Client: My target is the ribosomal protein S18 acetylase RimI from Acidaminobacter. Where does my 70-residue minibinder sit on it?

Target sequence: MEIMFRPMREQDAEVIISYKHGNDYACFDSEKNQTDIDSLLSDPEVDIFVAYSDEEDILGFAEVAFDEDGILEMSGALLPEFTGMGLGCNFITECVNFLVERYDYGGGAIRTLILPGDKHSVKVLERVGFQIIETSEDWIEMQIDL

Starting binder: PPPSPPEAFLLILRLLQKNRYLRELRRAVRQARKNGESEEAIEKIKPRPPPFFGNFFFFPPFFLKLLKKN

This is the structural model for those sequences.
Amino acid sequence: MEIMFRPMREQDAEVIISYKHGNDYACFDSEKNQTDIDSLLSDPEVDIFVAYSDEEDILGFAEVAFDEDGILEMSGALLPEFTGMGLGCNFITECVNFLVERYDYGGGAIRTLILPGDKHSVKVLERVGFQIIETSEDWIEMQIDL
Amino acid sequence: PPPSPPEAFLLILRLLQKNRYLRELRRAVRQARKNGESEEAIEKIKPRPPPFFGNFFFFPPFFLKLLKKN
Repeated sequence: MEIMFRPMREQDAEVIISYKHGNDYACFDSEKNQTDIDSLLSDPEVDIFVAYSDEEDILGFAEVAFDEDGILEMSGALLPEFTGMGLGCNFITECVNFLVERYDYGGGAIRTLILPGDKHSVKVLERVGFQIIETSEDWIEMQIDL
Repeated sequence: PPPSPPEAFLLILRLLQKNRYLRELRRAVRQARKNGESEEAIEKIKPRPPPFFGNFFFFPPFFLKLLKKN
């Protein structure tokens, strides 16, 4: 499966606002959803990308910010429907490649934050080449050297 | 089957909220430690997690859809 990325657009979020029936995902407050969407899409420090397939299925997303030293901070997820398909390492690798190319990134490392209970994601990230650089009760921070 | 676009983007929205919470938390704790604040004081300034926060992972397990029905 080929994984592609594009910027998340306002029209992507608009389909959420009209969707109020049979929602299998948590958080059904449509007014709160609109406020949350506006806040997330207007943050100038964060860029958001939709991950999609050749068949145009939405696979997940990537999110990028740069810290005060210019280090790329990456995050993202595959949607649950795709996590059982062996795509994890490929998704992370393609995300890193996309972001490096997109931003002409010359920094020496990419970092990410992981929930302490998310041990599966830590293992997948390690398989790609990320290493834990900090552990706390509130987060795990990982880094891949480029 | 693949999720519909509204289902996909609603989940993406919640995962983005989790990422923002983690970044804000790390920033607040690190700034407080740089300022020399005690661990007790740091605990008081931590931002509150969003609802259902503990169920959102980088690679969420397939059963996560079941946790969204309440």

Consultant: Its long first helix lies across the target's helices and strands, meeting both hydrophobic and acidic side chains, while a phenylalanine-rich loop touches the neighboring surface. Every structure and change in binding described here is computed, not measured. Each mutant is built on and compared with the best binder so far, called the template.

Client: What does L11F/R23L do?

Consultant: It is predicted to be damaging, so the template stays. Binder Leu11 ordinarily rests against target Tyr25, Leu79 and Pro80, and binder Arg23 forms a salt bridge with target Glu63. Leucine cannot pair with that acid, but the mutant has no reliable pose, so the cause is uncertain.

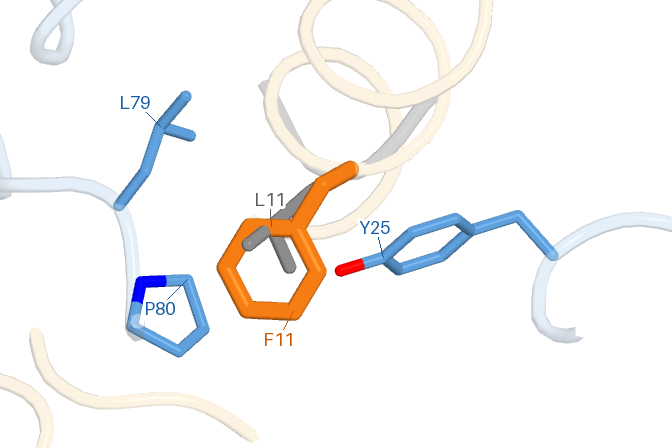
L11F, with the old side chain in gray, the new one in orange, and target Tyr25, Leu79 and Pro80 in blue. Only one of the repeated predictions is pictured each time, with dashes for its possible hydrogen bonds; only those that persist from model to model count as bonds in the text.

Client: And E7K/V29L/K46V/F52W?

Consultant: Predicted affinity falls. The binder shifts, its Lys7 pairs with target Glu81, its Leu29 still meets target Trp139, and its Trp52 finds no lasting partner. Binder Val46 gives up salt bridges to target Glu137 and Asp138, which may outweigh the new pairing.

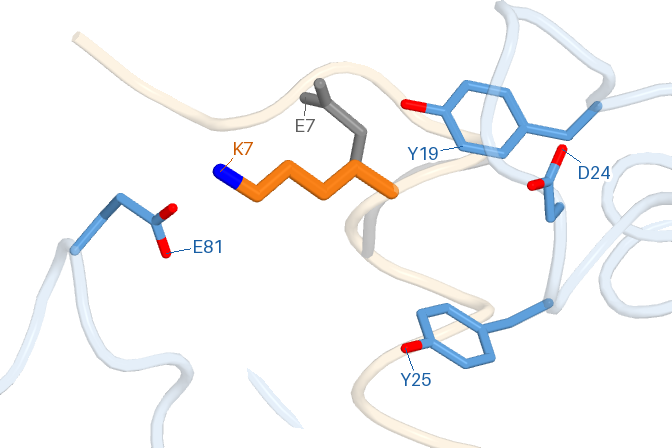
E7K beside target Tyr19, Asp24, Tyr25 and Glu81.

Client: How about L13H/V29F/K65Y/K68Y?

Consultant: That set is computed to be unfavorable. It puts a more polar histidine where binder Leu13 meets target Ile37, and removes the charge that pairs binder Lys65 with target Glu81. Either could matter, but the mutant cannot be placed with confidence.

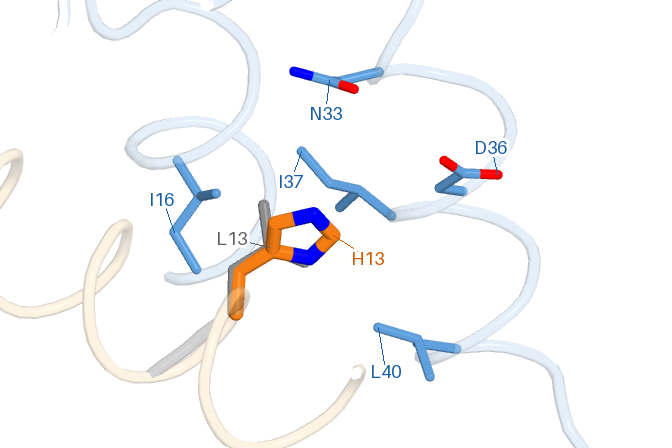
L13H among target Ile16, Asn33, Ile37 and Leu40.

Client: What happens with F9N/L11V/I12E/L16I?

Consultant: Predicted affinity falls steeply, and no dependable pose emerges. In the template, binder Phe9 covers target Met8, Ile16, Val50 and Ile58, while binder Ile12 and Leu16 press on target Phe61. Burying an amide and an acid on this oily face is probably costly, though no edit is isolated.

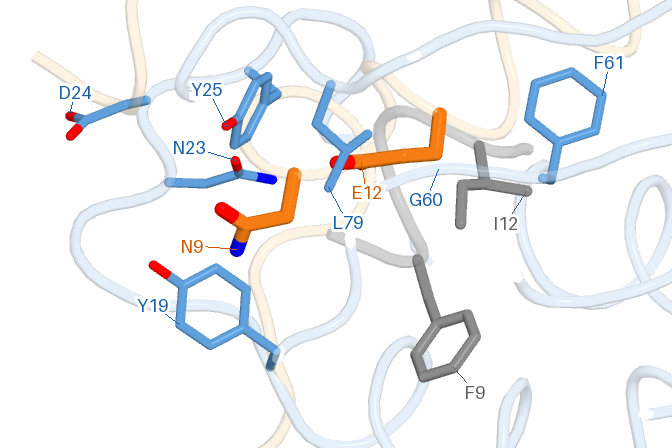
F9N and I12E laid onto the template's pose, with target Tyr19, Tyr25, Phe61 and Leu79.

Client: And P2I/F9L/L15Y/L66T?

Consultant: This is predicted to be advantageous, and all four edits enter the template. In a shifted pose, binder Ile2 adds target Phe82 to its contact with Asp57. Binder Leu9 leaves target Met8 and Val50 but gains Val15, and binder Tyr15 keeps target Phe61 while reaching Ala77. Binder Thr66 stays off the interface. A better hydrophobic fit is plausible, but the credit belongs to the set.

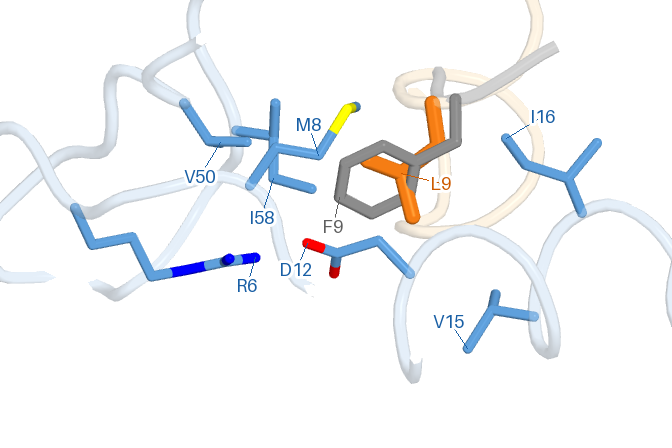
F9L amid target Met8, Asp12, Val15, Ile16, Val50 and Ile58.

Client: What about R23T/P61E?

Consultant: The pair is computed to be unfavorable. Binder Thr23 loses the salt bridge to target Glu63, and binder Glu61 makes no stable contact. As the pose moves, binder Arg20 takes over that acid, but binder Arg27 loses target Glu45. A short, neutral threonine seems a poor substitute in this charged network.

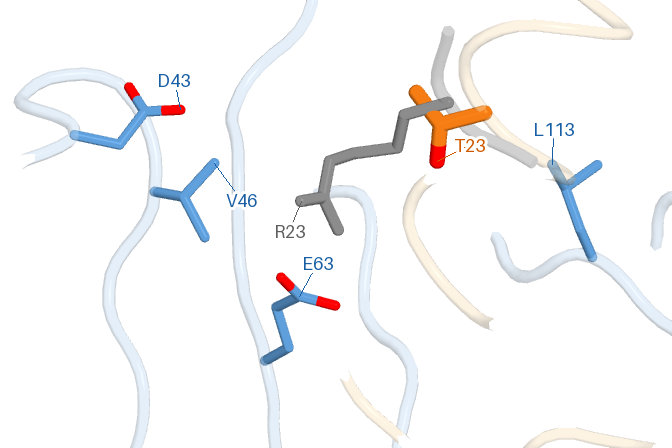
R23T near target Asp43, Val46, Glu63 and Leu113.

Client: How does L10A/Q17I/F58Q/P61D fare?

Consultant: It is predicted to be tolerated, with no real change, so the template is kept. Binder Ala10 retains target Tyr19 but loses Lys20 and Tyr25, and binder Ile17 only grazes target Leu40. In this template, binder Phe58 lies on the target's loop at Leu115, Gly117 and Asp118. Glutamine abandons those contacts, suggesting that they contribute little.

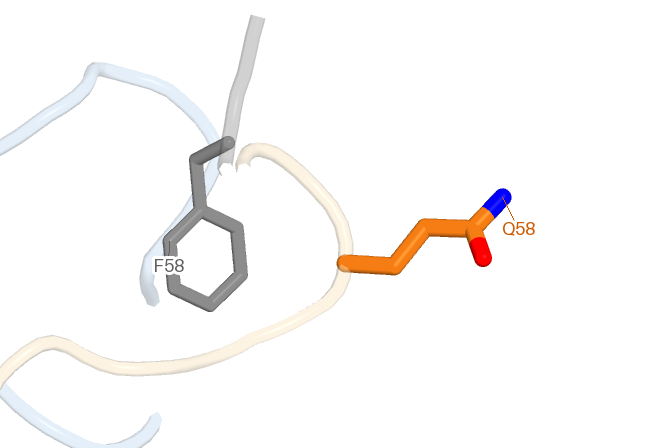
F58Q, with the old binder laid onto the new pose and no target residue near enough to draw.

Client: And F56L/F62H?

Consultant: Predicted affinity rises, and both edits are carried forward. Binder His62, in the third helix, touches target Glu81 and hydrogen-bonds through its backbone to target Thr83, where phenylalanine had no steady partner. Binder Leu56 merely brushes target Leu115, but neighboring binder Phe57 gains target Leu115 and Gly117, and binder Arg20 pairs with target Asp43. Part of the benefit may therefore be indirect.

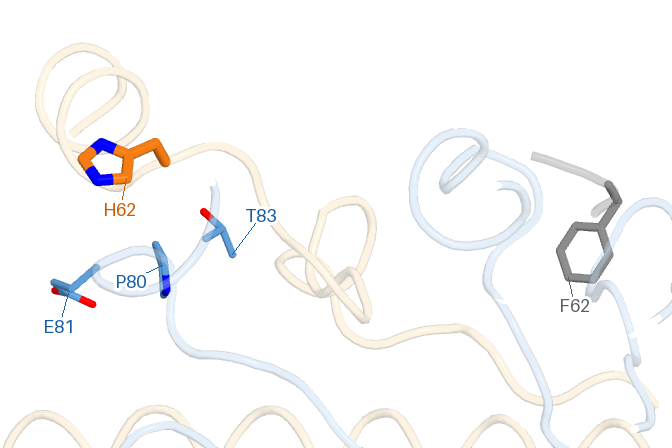
F62H beside target Pro80, Glu81 and Thr83, with the old binder laid onto the new pose.

Client: What comes of L16M/P50R?

Consultant: It is predicted to be severely damaging. Binder Met16 keeps leucine's contacts with target Ile48, Phe61 and Glu63 and adds Leu40, while binder Arg50 has no lasting partner. Binder Leu11 loses target Pro80, and binder Arg20 loses its hydrogen bonds to target Ser39. These changes hardly explain so large a drop.

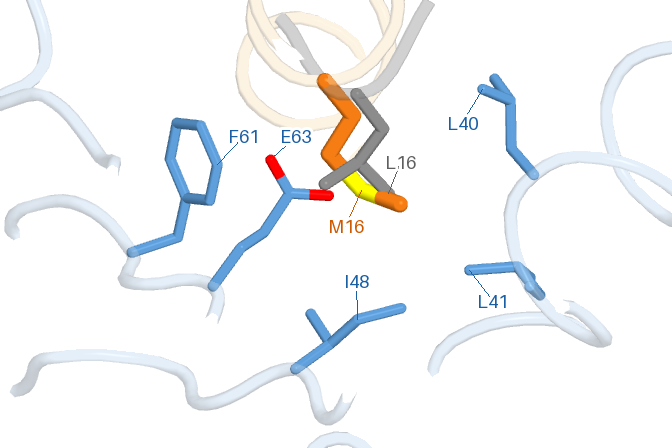
L16M among target Leu40, Ile48, Phe61 and Glu63.

Client: And L16I/L22A?

Consultant: Predicted affinity falls sharply. Binder Ile16 keeps leucine's partners, but Ala22, further along the same helix, largely loses target Leu113 and Leu115. The pose shifts, and binder Asn19 no longer hydrogen-bonds to target Glu63. The lost packing could be responsible, as could isoleucine's branching close to the helix backbone.

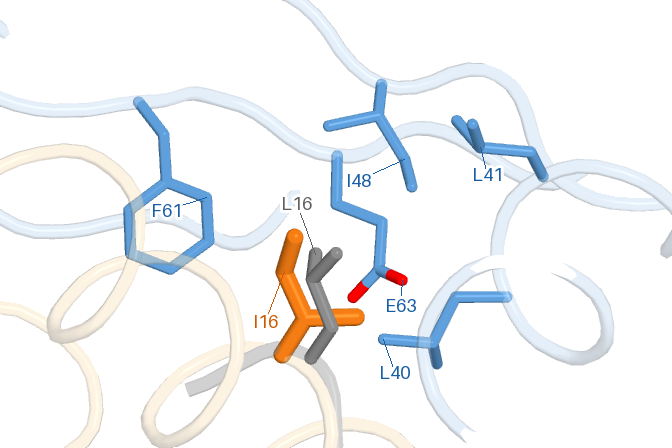
L16I facing target Leu40, Ile48, Phe61 and Glu63.

Client: What does A8S/N19Q/R27Q/F58Y do?

Consultant: It is computed to be strongly unfavorable. In the current template, binder Phe58 nestles among target Gly76, Ala77, Phe91 and Ile92. Tyrosine holds none of these, perhaps because its hydroxyl suits the pocket poorly. Binder Gln19 also loses the hydrogen bonds to target Glu63 and Ser75, and binder Gln27 the bridge to target Glu45, so several causes are possible.

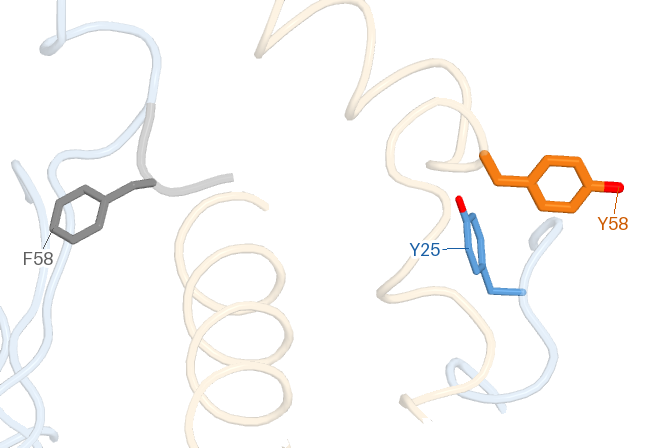
F58Y near target Tyr25, with the old binder laid onto the new pose.

Client: How about I2L/R23L/R30K/F63M?

Consultant: Predicted affinity falls a long way. Binder Leu23 forfeits salt bridges to target Asp43 and Glu63. Binder Lys30, though still positive, loses target Glu134 and Glu141, hinting that arginine's reach and broad charged tip matter. Binder Leu2 also lets go of target Asp57, and binder Met63 of target Pro80.

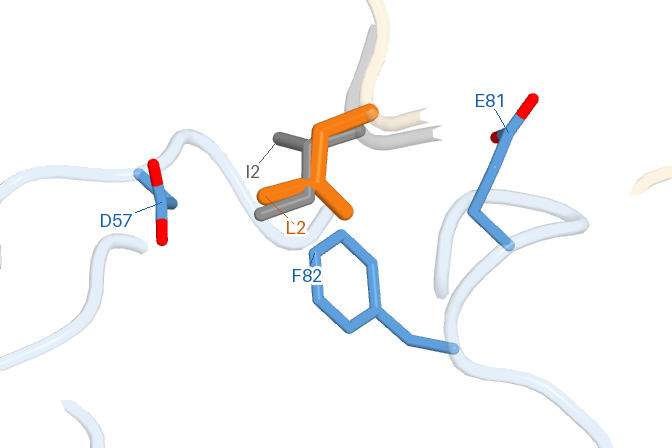
I2L beside target Asp57, Glu81 and Phe82.

Client: And R14L/R23N?

Consultant: The pair is predicted to be highly damaging. Binder Leu14 removes a positive charge near target Lys20 and settles against target Cys27 and Phe28, which looks helpful. However, binder Asn23 loses target Asp43 and Glu63. Every mutant replacing binder Arg23 fares worse, which points to that arginine, although it never changes alone.

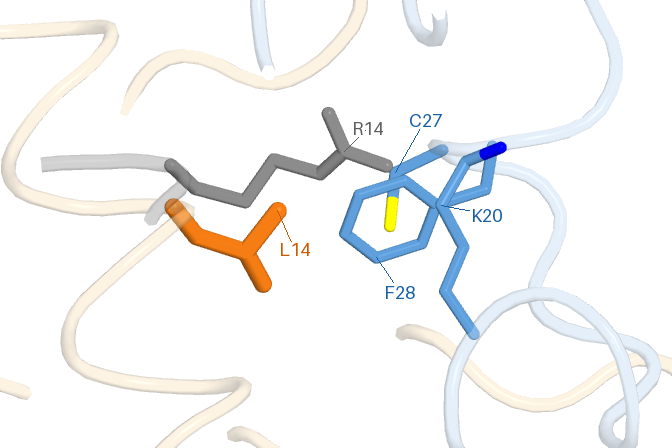
R14L with target Lys20, Cys27 and Phe28.

Client: What happens with P5E/N55D?

Consultant: It is computed to be favorable and becomes the template. The contacts offer little explanation: binder Glu5 sits near the like charge of target Asp12, and binder Asp55 has no stable partner. Binder Leu16 gains target Leu40, while binder His62 loses its bond to target Thr83. Glutamate often suits the start of a helix, but that is conjecture here.

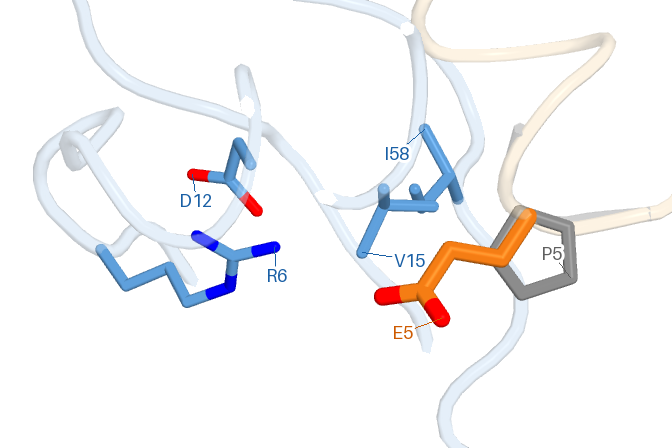
P5E near target Arg6, Asp12, Val15 and Ile58.

Client: And I2P/P3L/A8K/F58Q?

Consultant: Predicted affinity falls. Binder Lys8 gains a salt bridge to target Asp57, but binder Pro2 loses that residue and target Phe82. Binder Gln58 leaves the pocket, and binder Phe59 loses target Leu78, Gly88 and Ile92. F58Q may cost more than in the earlier, tolerated mutant because the ring now occupies a pocket, though the accompanying edits differ too.

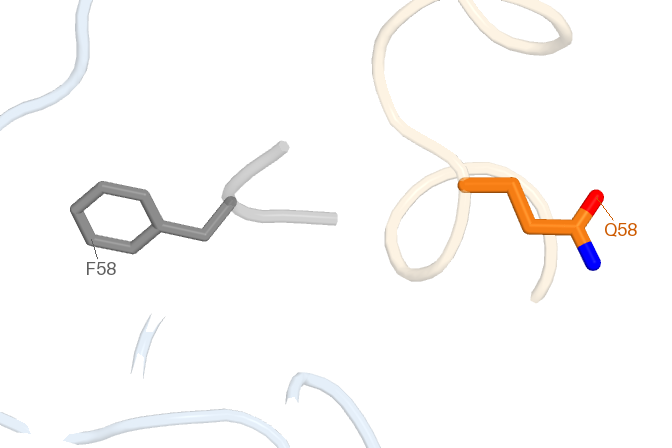
F58Q, with the old binder overlaid on the new pose and no target residue within drawing distance.

Client: What about P3F/H62F?

Consultant: That is computed to be unfavorable. Binder Phe3 spreads over target Tyr25, Pro80 and Glu81, but binder Ile2 trades target Asp57 and Phe82 for Glu81. Binder Phe62 cannot make histidine's hydrogen bond to the backbone of target Pro80. The new packing apparently fails to repay these losses.

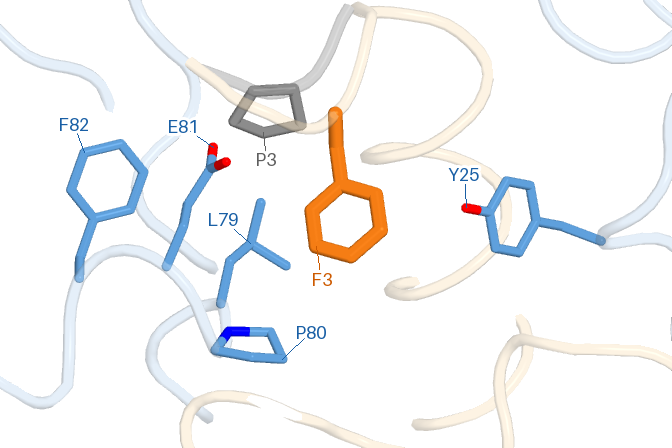
P3F against target Tyr25, Pro80, Glu81 and Phe82.

Client: How does L13W/L56F/P60T/K68R fare?

Consultant: It is predicted to be very damaging. Binder Trp13 reaches beyond target Ile37 to Ile16, Phe28, Asn33 and Leu40, and binder Arg68 pairs with target Glu81. Yet binder Thr60 loses proline's hold on target Leu78, Pro80 and Thr83, and binder Phe58 loses its backbone hydrogen bond with target Leu78. The rigid proline may be what keeps this loop seated.

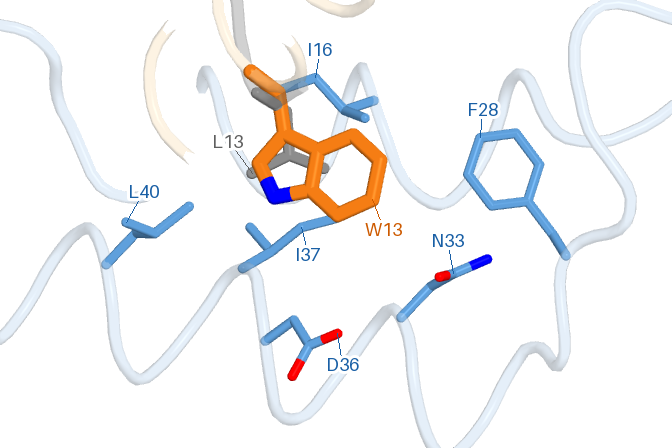
L13W among target Ile16, Phe28, Asn33, Ile37 and Leu40.

Client: And L9V/K46M?

Consultant: Predicted affinity falls heavily, leaving no trustworthy pose. Valine may be too short to replace binder Leu9 against target Val15, Ile16 and Ile58, and neutral methionine cannot reproduce the bridges from binder Lys46 to target Glu137 and Asp138. Their effects cannot be separated.

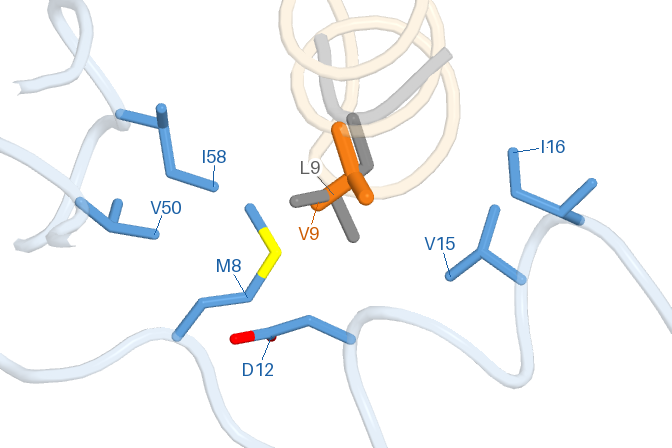
L9V amid target Asp12, Val15, Ile16 and Ile58.

Client: Which design is best overall?

Consultant: The template carrying P2I/F9L/L15Y/L66T, F56L/F62H and P5E/N55D. Its predicted affinity is far above the starting binder's, and its interface is modelled with confidence.

Final binder: PIPSEPEALLLILRYLQKNRYLRELRRAVRQARKNGESEEAIEKIKPRPPPFFGDLFFFPPHFLKTLKKN

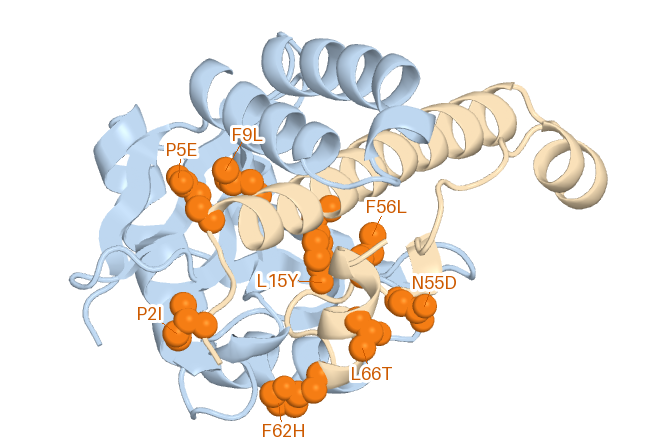
The whole final complex, with the target in pale blue, the binder in pale orange and side chains that differ from the start as orange spheres.

Client: So what does this target want from a binder?

Consultant: Since the edits come in groups, each preference is an inference. The predictions favor a hydrophobic face on the first helix: binder Leu9 against target Val15, Ile16 and Ile58, binder Ile12, Tyr15 and Leu16 around target Phe61, and binder Leu22 on target Leu113. Ahead of that helix, binder Ile2 reaches target Phe82.

They also favor long positive side chains facing the acids: binder Arg23 at target Glu63, binder Arg27 at target Glu45, binder Arg30 at target Glu134 and Glu141, and binder Lys46 at target Glu137 and Asp138. In the loop, they favor binder Phe58, Phe59 and Pro60 seated around target Leu78, followed by a hydrogen-bonding histidine at binder position 62.

They argue against putting polar residues on the hydrophobic face, reshaping binder Leu16, neutralizing those salt bridges, or adding bulk at the expense of established contacts.